A tyrosine stands out on the surface we are looking at, the only aromatic residue in a helical site that mixes charged, polar and hydrophobic side chains. It belongs to our target, a glutamyl-tRNA amidotransferase from Bacteroidota, possibly just one domain of it.

Here is the target: MSTDLLETQLTHDLKEAMRAKATVRLEAIRSIRTALTMEKSNVGNRGSLTEAQEVAVLQRLKKQRQESADIYNQQNRSDLATIEEEQLAVIASYLPEMIEGAALEEALKPLLAQVGASGPGDFGKAMGICSKAMAGKAEGKAVAEAVKKLLSGN

And here is our starting design, a 66-residue minibinder: LARALAGRRLTPRARRLMRRLERVEREAQRLFGDRGPDELSPNEQVARVPYSREAERLIVSVLEAA

Here is the predicted structure of the unmutated complex.
């Protein structure tokens, strides 16, 4: 139905950050809101962005803050890196939590058992159930890699 | 940015902020060009970060003032 839940939460959080005089948090929230506005213009959206589009915006901002923090840390400027990392943490708090690695493999094992998938020849069957179950919880590339590993690594 | 402002009449404050943004972007272009991070010295990498952050702050301010 609506994909405006993020923007509504950001508006609420902006007001709270202003009341608390949380300068770093406020700047991060303003950056997110502006990036969403610019993304709507770039894609020609006549309404709300999709969840996938919102996640992409948030991931881009997170990457930008991480890159700046890495540069500052590499140059022994941890004082500056800390500021970038604080904004990164605020941005990351709006991202859905994605399962990956060992946790993803553990989540997929019961699904593979459910359909009786045990070897590489079962990849298509395994991907069907795993992709559906992990929609919105894990990236499709990570799911495919985990399924391949589980079907082969036994 | 231009697409986000399309069809809007800018306030005098937004126009001033736009001019500041253009100056920041020109100076960054002059100092760093189109070089990627791999092409910059460590000192240049550090020096570029504030330009990127200031440009972002100005973009936020323009859209808030528009």
């Amino acid at each position: 139905m609506s994909t405006d839940l993020l923007e509504t939460q950001l508006t609420h959080d902006l007001k709270e950050a202003m009341r608390a005089k949380a300068t770093v948090r406020l700047e991060a929230i303003r950056s997110i809101r502006t990036a969403l506005t610019m993304e709507k213009s770039n894609v020609g959206n006549r309404g709300s962005l999709t969840e996938a589009q919102e996640v992409a915006v948030l991931q881009r901002l997170k990457k930008q803050r991480q890159e700046s923090a890495d540069i500052y840390n590499q140059q022994n400027r941890s004082d500056l890196a800390t500021i970038e990392e604080e904004q990164l943490a605020v941005i990351a708090s709006y991202l859905p939590e994605m399962i990956e690695g060992a946790a993803l493999e553990e989540a997929l094992k019961p699904l593979l058992a459910q359909v009786g998938a045990s070897g590489p020849g079962d990849f298509g069957k395994a991907m069907g159930i795993c992709s559906k179950a992990m929609a919105g919880k894990a990236e499709g590339k990570a799911v495919a890699e985990a399924v391949k590993k589980l079907l082969s690594g036994n | 940015l231009a697409r986000a402002l399309a069809g809007r009449r800018l306030t005098p404050r937004a126009r001033r902020l736009m001019r500041r943004l253009e100056r920041v972007e020109r100076e960054a272009q002059r100092l760093f060009g189109d070089r990627g991070p791999d092409e910059l010295s460590p000192n240049e990498q550090v020096a570029r970060v504030p330009y990127s952050r200031e440009a972002e702050r100005l973009i936020v301010s323009v859209l808030e003032a528009a």

Every structure and binding effect here is a prediction from modelled interfaces, with nothing measured. Each step edits the best binder so far, which we call the baseline. Most of the binder's contacts come from its second helix.

## Step 1: positions 56 and 60

We begin with p.Glu56Leu and p.Val60Met. The binder's Glu56 forms a salt bridge with target Arg65, and its Val60 rests against target Arg30 and Thr34. Once these edits are made, the binder is predicted to grip far more loosely than the baseline does.

No reliable bound arrangement emerges, and we drop the pair. Leucine cannot keep the salt bridge, and methionine may crowd its neighbours, but either edit could be responsible.

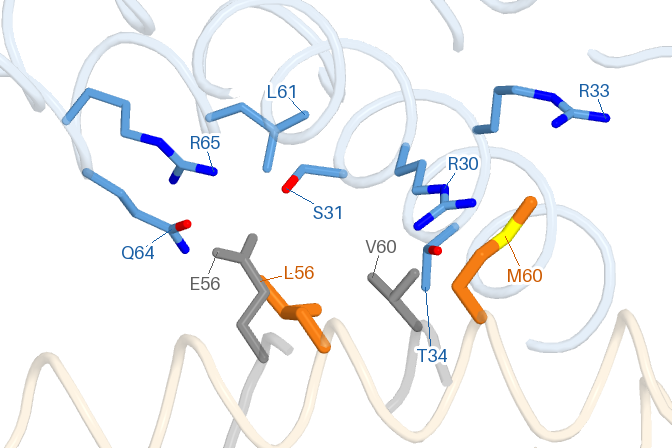
Here are p.Glu56Leu and p.Val60Met, old side chains gray and new ones orange, with target residues including Arg30, Thr34 and Arg65 in blue. Here and below, any dashes link polar atoms that lie close in one sampled model; some don't hold up in repeat predictions, and the text doesn't count them.

## Step 2: positions 45 and 53

Next come p.Gln45Val and p.Arg53Tyr. The binder's Gln45 leans on target Ile71. Its Arg53 lies against the like-charged target Arg65, while pairing with target Glu84 and hydrogen-bonding to target Gln87. Relative to the baseline, these edits make the predicted interaction much weaker.

The model cannot place this binder with confidence. Tyrosine removes a possible repulsion but also the salt bridge, perhaps a poor trade, though valine may contribute. We keep neither.

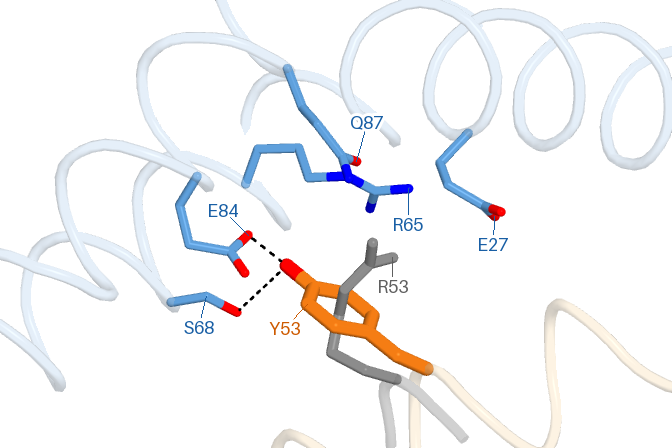
We see p.Arg53Tyr near target Arg65, Glu84 and Gln87.

## Step 3: positions 1 and 56

Now take p.Leu1Arg and p.Glu56Asn. The binder's Leu1, in a loop, grazes target Met38, and its Glu56 pairs with target Arg65. Swapped into the baseline, they severely impair predicted binding.

The pose is again uncertain, and the baseline stays. Asparagine is polar but, like leucine, uncharged, so we may suspect that position 56 needs its acid. Both replacements come with a second edit, however.

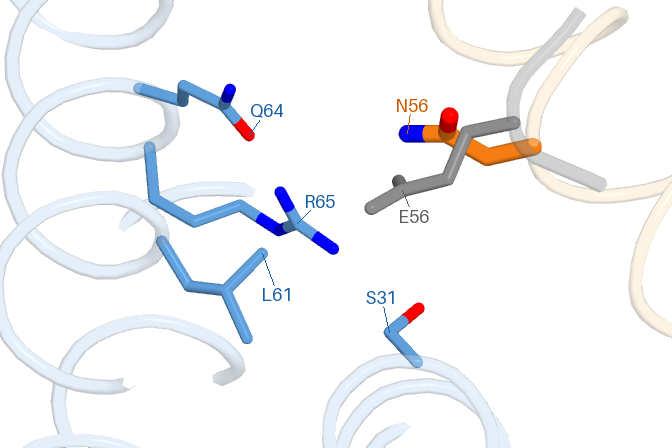
With the variant laid onto the earlier pose, p.Glu56Asn appears near target Ser31 and Arg65.

## Step 4: positions 4 and 46

Consider p.Ala4Gly and p.Val46Arg. The binder's loop residue Ala4 brushes target Met38 and Ser41, while its Val46 sits against target Gln75 and that tyrosine, Tyr72. This pair, we predict, greatly weakens binding.

There is no dependable complex to inspect. A long, charged arginine may fit badly where a compact valine sat, and glycine may loosen the loop. Both are set aside.

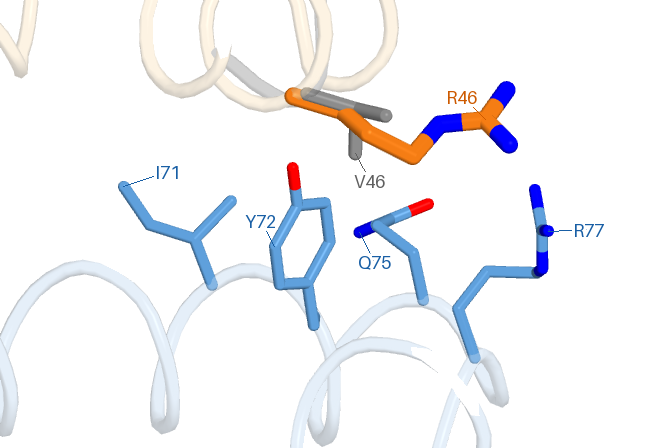
Laid onto the earlier pose, the variant shows p.Val46Arg beside target Ile71, Tyr72, Gln75 and Arg77.

## Step 5: position 59

With p.Ile59Val, we shorten a binder side chain that only skims target Thr34 and Met38. The predicted outcome is a complex about as stable as before.

Valine makes the same light contacts, so the missing carbon apparently does little. Elsewhere, binder Val49 gains contact with target Ser68 and binder Glu56 hydrogen-bonds to target Ser31, with no net benefit. The baseline keeps isoleucine.

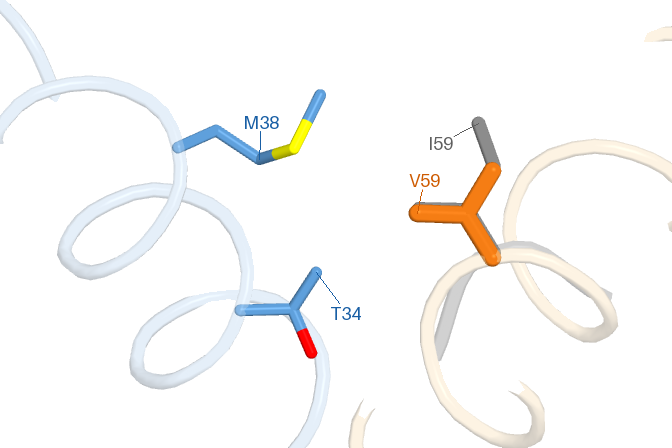
This view shows p.Ile59Val beside target Thr34 and Met38.

## Step 6: position 3

The edit p.Arg3Tyr replaces a binder loop residue lying against target Ser41. Once it is made, the binder is expected to hold on about as tightly as the baseline does.

Tyrosine meets the same serine, which suggests that this contact needs no positive charge. We stay with arginine.

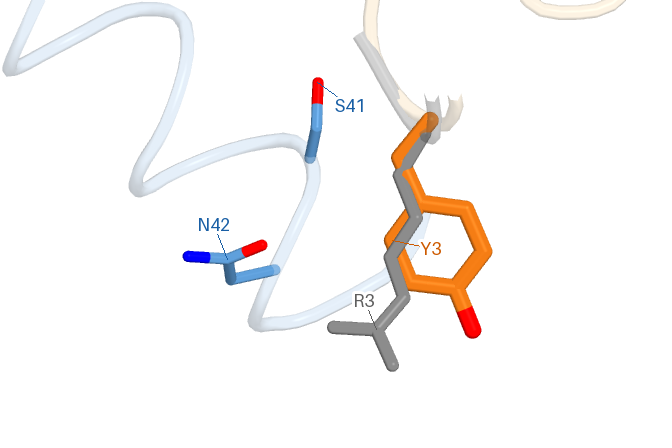
Here p.Arg3Tyr is drawn with target Ser41 and Asn42.

## Step 7: position 60

In p.Val60Ala, we trim the binder residue resting against target Arg30 and Thr34. Relative to the baseline, this makes the predicted interaction stronger, and we carry it forward.

Alanine only brushes those residues. Binder Leu1 settles against target Met38, and the Ser68 and Ser31 contacts from step 5 reappear, while binder Val49 loses target Ile71 and binder Leu63 loses target Met38. This reshuffling does not clearly explain the gain. Perhaps a smaller side chain lets the helix seat more comfortably.

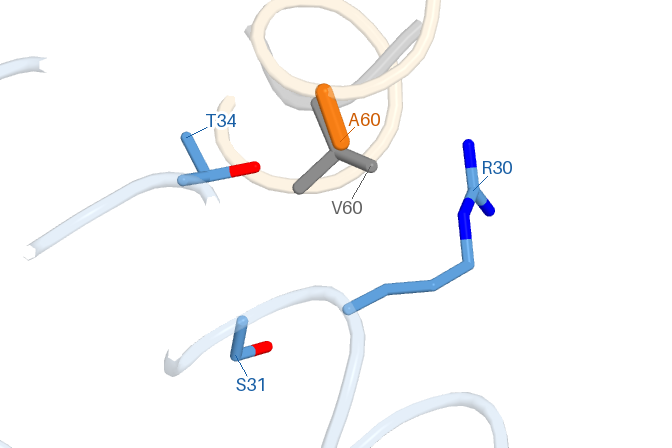
We see p.Val60Ala facing target Arg30, Ser31 and Thr34.

## Step 8: position 46

Now p.Val46Ile adds a carbon where the binder meets target Tyr72 and Gln75. Swapped into the baseline, it impairs predicted binding.

Isoleucine touches the same partners, so the contacts offer no explanation. The space may simply suit valine's size, and valine stays.

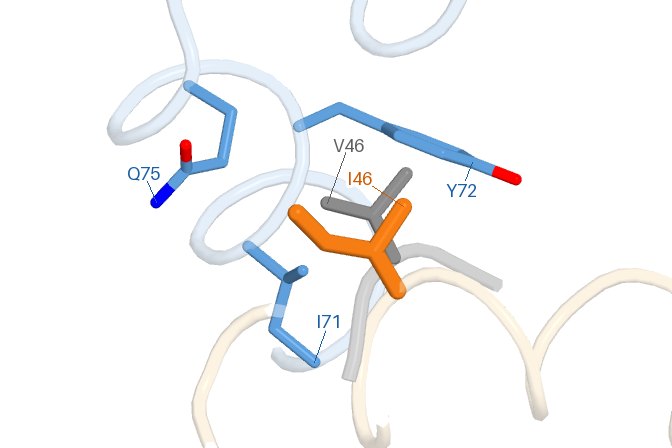
This is p.Val46Ile beside target Ile71, Tyr72 and Gln75.

## Step 9: positions 53 and 60

We turn to p.Arg53Gly and p.Ala60Trp. The binder's Arg53 lies along target Arg65 and pairs with target Glu84, and its Ala60 lightly touches target Arg30 and Thr34. Together, these edits sharply weaken predicted binding.

The model finds no convincing placement, and we discard both. Glycine gives up the salt bridge and tends to destabilize helices, while tryptophan puts great bulk where trimming helps. Either could be enough.

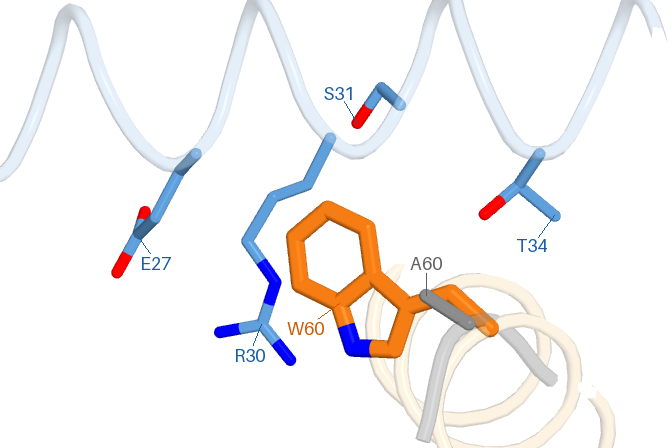
Here p.Ala60Trp is shown with target Glu27, Arg30, Ser31 and Thr34.

## Step 10: position 49

The edit p.Val49Ile enlarges a binder residue that contacts target Ser68 and Tyr72. The predicted outcome is a more stable complex, and this becomes our baseline.

Isoleucine keeps those partners and reaches target Ile71, restoring a contact lost in step 7. Its extra carbon probably fills hydrophobic space. Notice that the same substitution has opposite predicted effects at binder positions 46 and 49, just one helical turn apart.

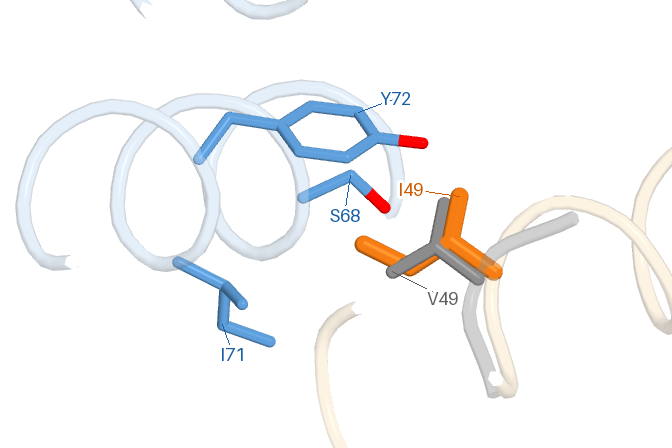
We see p.Val49Ile among target Ser68, Ile71 and Tyr72.

## Step 11: positions 42 and 45

Next are p.Pro42Glu and p.Gln45Ile. The binder's Pro42 rests on target Gln75, and its Gln45 on target Ile71. Once both edits are made, the modelled grip is looser than the baseline's.

Glutamate hydrogen-bonds to Gln75 and isoleucine still meets Ile71, so the contacts leave the loss unexplained. An exposed hydrogen bond often gains little, because water serves as well. We keep neither edit.

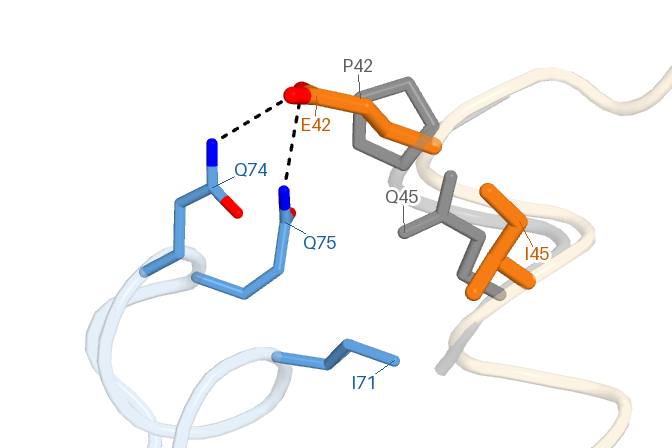
Both p.Pro42Glu and p.Gln45Ile appear with target Ile71, Gln74 and Gln75.

## Step 12: position 63

With p.Leu63Pro, we change a residue near the end of the binder's second helix that lies against target Thr34 and Thr37. Relative to the baseline, the predicted interaction becomes far weaker.

Proline holds no lasting contact with the target. It probably costs us both leucine's hydrophobic packing and the local helix shape, since it has no backbone amide hydrogen to donate. Leucine stays.

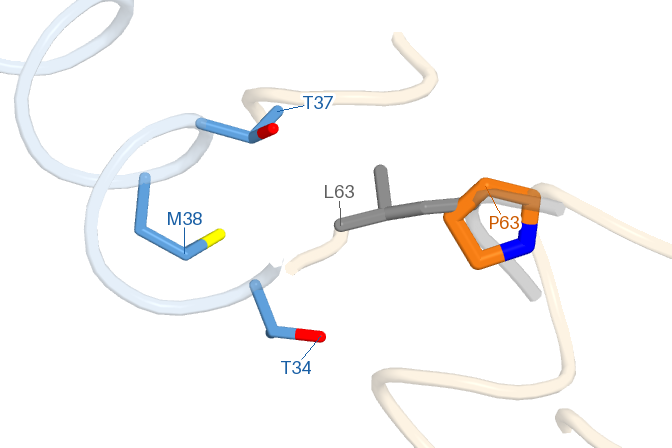
This view places p.Leu63Pro by target Thr34, Thr37 and Met38.

## Step 13: positions 53 and 63

Now combine p.Arg53Gln and p.Leu63Asp. The binder's Arg53 flanks target Arg65 and bridges to target Glu84, while its Leu63 covers target Thr34 and Thr37. Swapped into the baseline, the pair badly impairs predicted binding.

No trustworthy pose results, and we move on without them. Glutamine cannot form a salt bridge, and aspartate puts charge where a hydrophobic side chain sat. We cannot divide the blame.

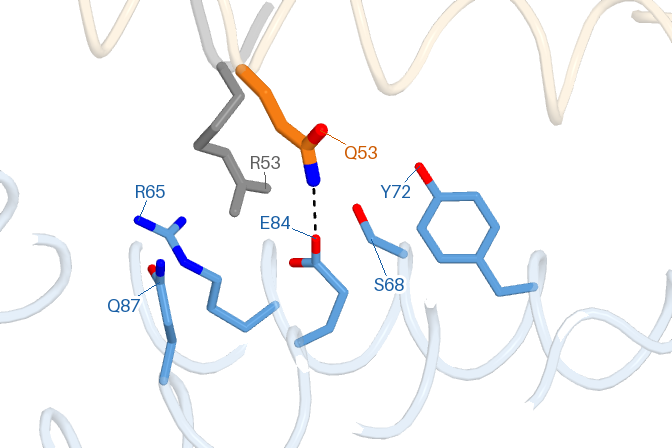
Here is p.Arg53Gln with target Arg65, Ser68, Tyr72, Glu84 and Gln87.

## Step 14: positions 46 and 63

Take p.Val46Trp and p.Leu63Ser. The binder's Val46 meets target Tyr72 and Gln75, and its Leu63 meets target Thr34 and Thr37. These edits, by prediction, weaken binding drastically.

The binder's placement is unresolved, and the baseline stands. Tryptophan is plausibly too large where even isoleucine is unfavorable, and serine may be too small and polar to stand in for leucine.

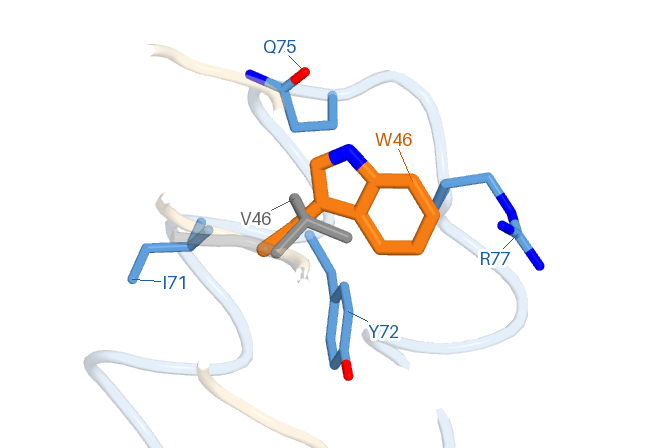
We see p.Val46Trp near target Ile71, Tyr72, Gln75 and Arg77.

## Step 15: positions 37 and 59

Here we have p.Pro37Asn and p.Ile59Ala. The binder's Pro37, in a loop, has no persistent target contact, and its Ile59 now rests against target Thr34. The predicted outcome is a more stable complex, so both edits join the baseline.

Asparagine grazes target Glu67 and Ile71, and alanine keeps a faint touch on Thr34. Binder Ala60 settles against target Arg30, while binder Leu1 lets go of target Met38. Less bulk may help the helix seat, or the loop may adjust favorably. Valine at 59 makes no difference in step 5, and neither edit is isolated here.

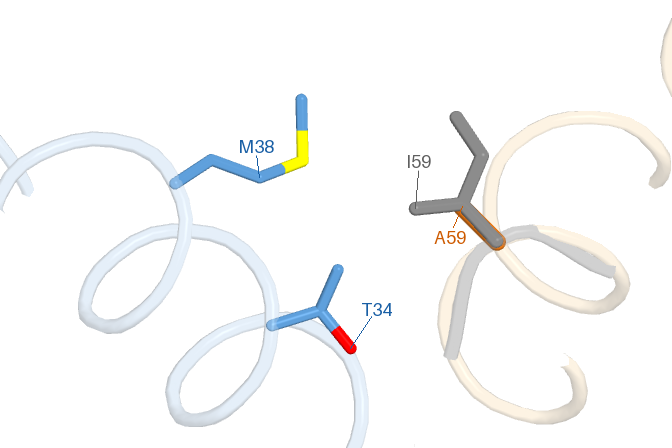
This is p.Ile59Ala beside target Thr34 and Met38.

## Step 16: positions 49 and 53

Consider p.Ile49Leu and p.Arg53Lys. The binder's Ile49 contacts target Ser68, Ile71 and Tyr72. Its Arg53 lies against target Arg65, hydrogen-bonds to target Ser68 and pairs with target Glu84. Once these edits are made, the binder is predicted to grip more loosely than the baseline does.

Leucine keeps the same partners. Lysine keeps the salt bridge and stays near Arg65's positive charge, but loses the packing against it and the hydrogen bond. Arginine's flat, branched tip may therefore matter, though so may leucine's different shape. Neither edit is kept.

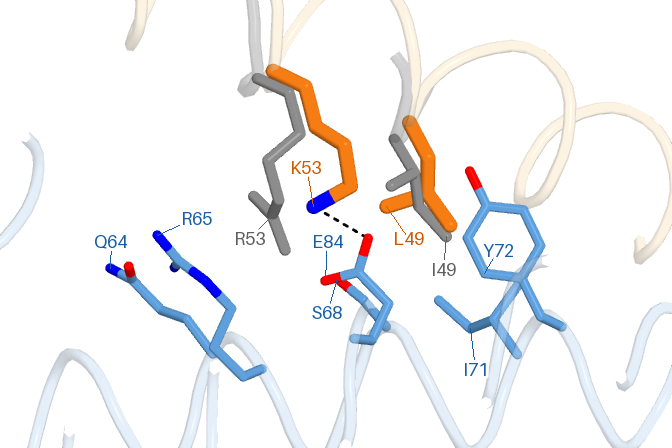
Both p.Ile49Leu and p.Arg53Lys are drawn with target Arg65, Ser68, Ile71, Tyr72 and Glu84.

## Step 17: position 42

The edit p.Pro42Ala replaces the binder proline resting on target Gln75. Relative to the baseline, the predicted interaction is neither appreciably stronger nor weaker.

Alanine makes the same contact, so the ring itself seems dispensable. The baseline retains proline.

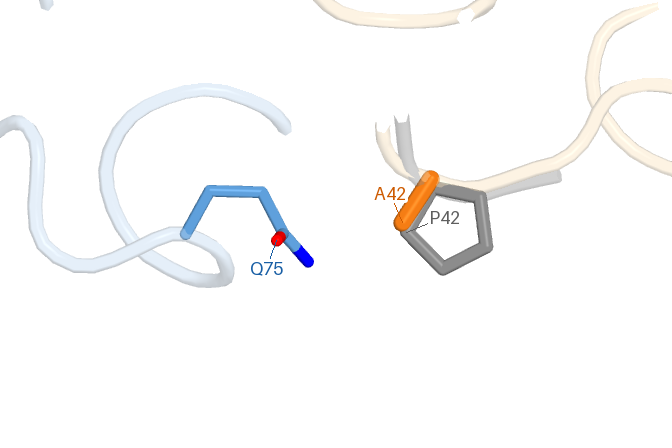
Here p.Pro42Ala sits beside target Gln75.

## What this target wants

Our best design comes from step 15 and carries p.Pro37Asn, p.Val49Ile, p.Ile59Ala and p.Val60Ala. It is predicted to bind far better than the start, with a confidently modelled interface.

Its sequence is: LARALAGRRLTPRARRLMRRLERVEREAQRLFGDRGNDELSPNEQVARIPYSREAERLAASVLEAA

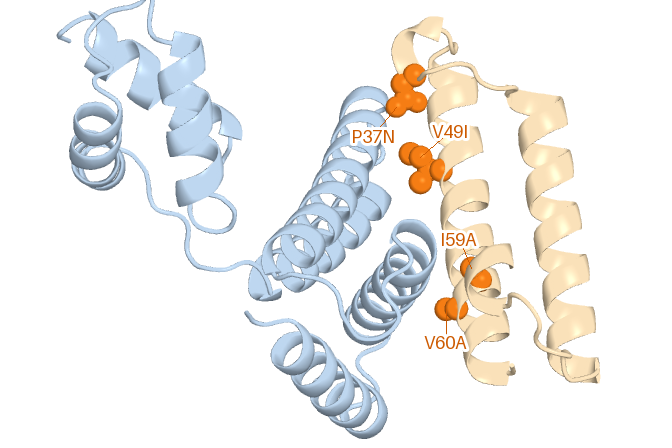
The whole final complex shows the target in pale blue and the binder in pale orange, with side chains that differ from the start as orange spheres.

The predictions favor a helix with carefully sized hydrophobic side chains. Around target Tyr72, that means valine at binder position 46 and isoleucine at 49, which also reaches target Ile71. Along target Thr34, they favor alanine at binder position 60 and leucine at 63. Alanine at 59 and asparagine at 37 are supported only as a pair.

Between these patches, the favored design matches charges, with binder Arg53 to target Glu84 and binder Glu56 to target Arg65, although every replacement of these residues comes with another edit. Binder Arg57 and Glu64 pair with target Glu27 and Arg30, and binder Ser61 hydrogen-bonds to that same arginine, but these positions go untested. The binder tolerates tyrosine at 3 and alanine at 42.

The clearest things to avoid are extra bulk at binder position 46 and proline at 63. With less certainty, the predictions also argue against large side chains at 60, polar ones at 63, and giving up the arginine at 53 or the acid at 56.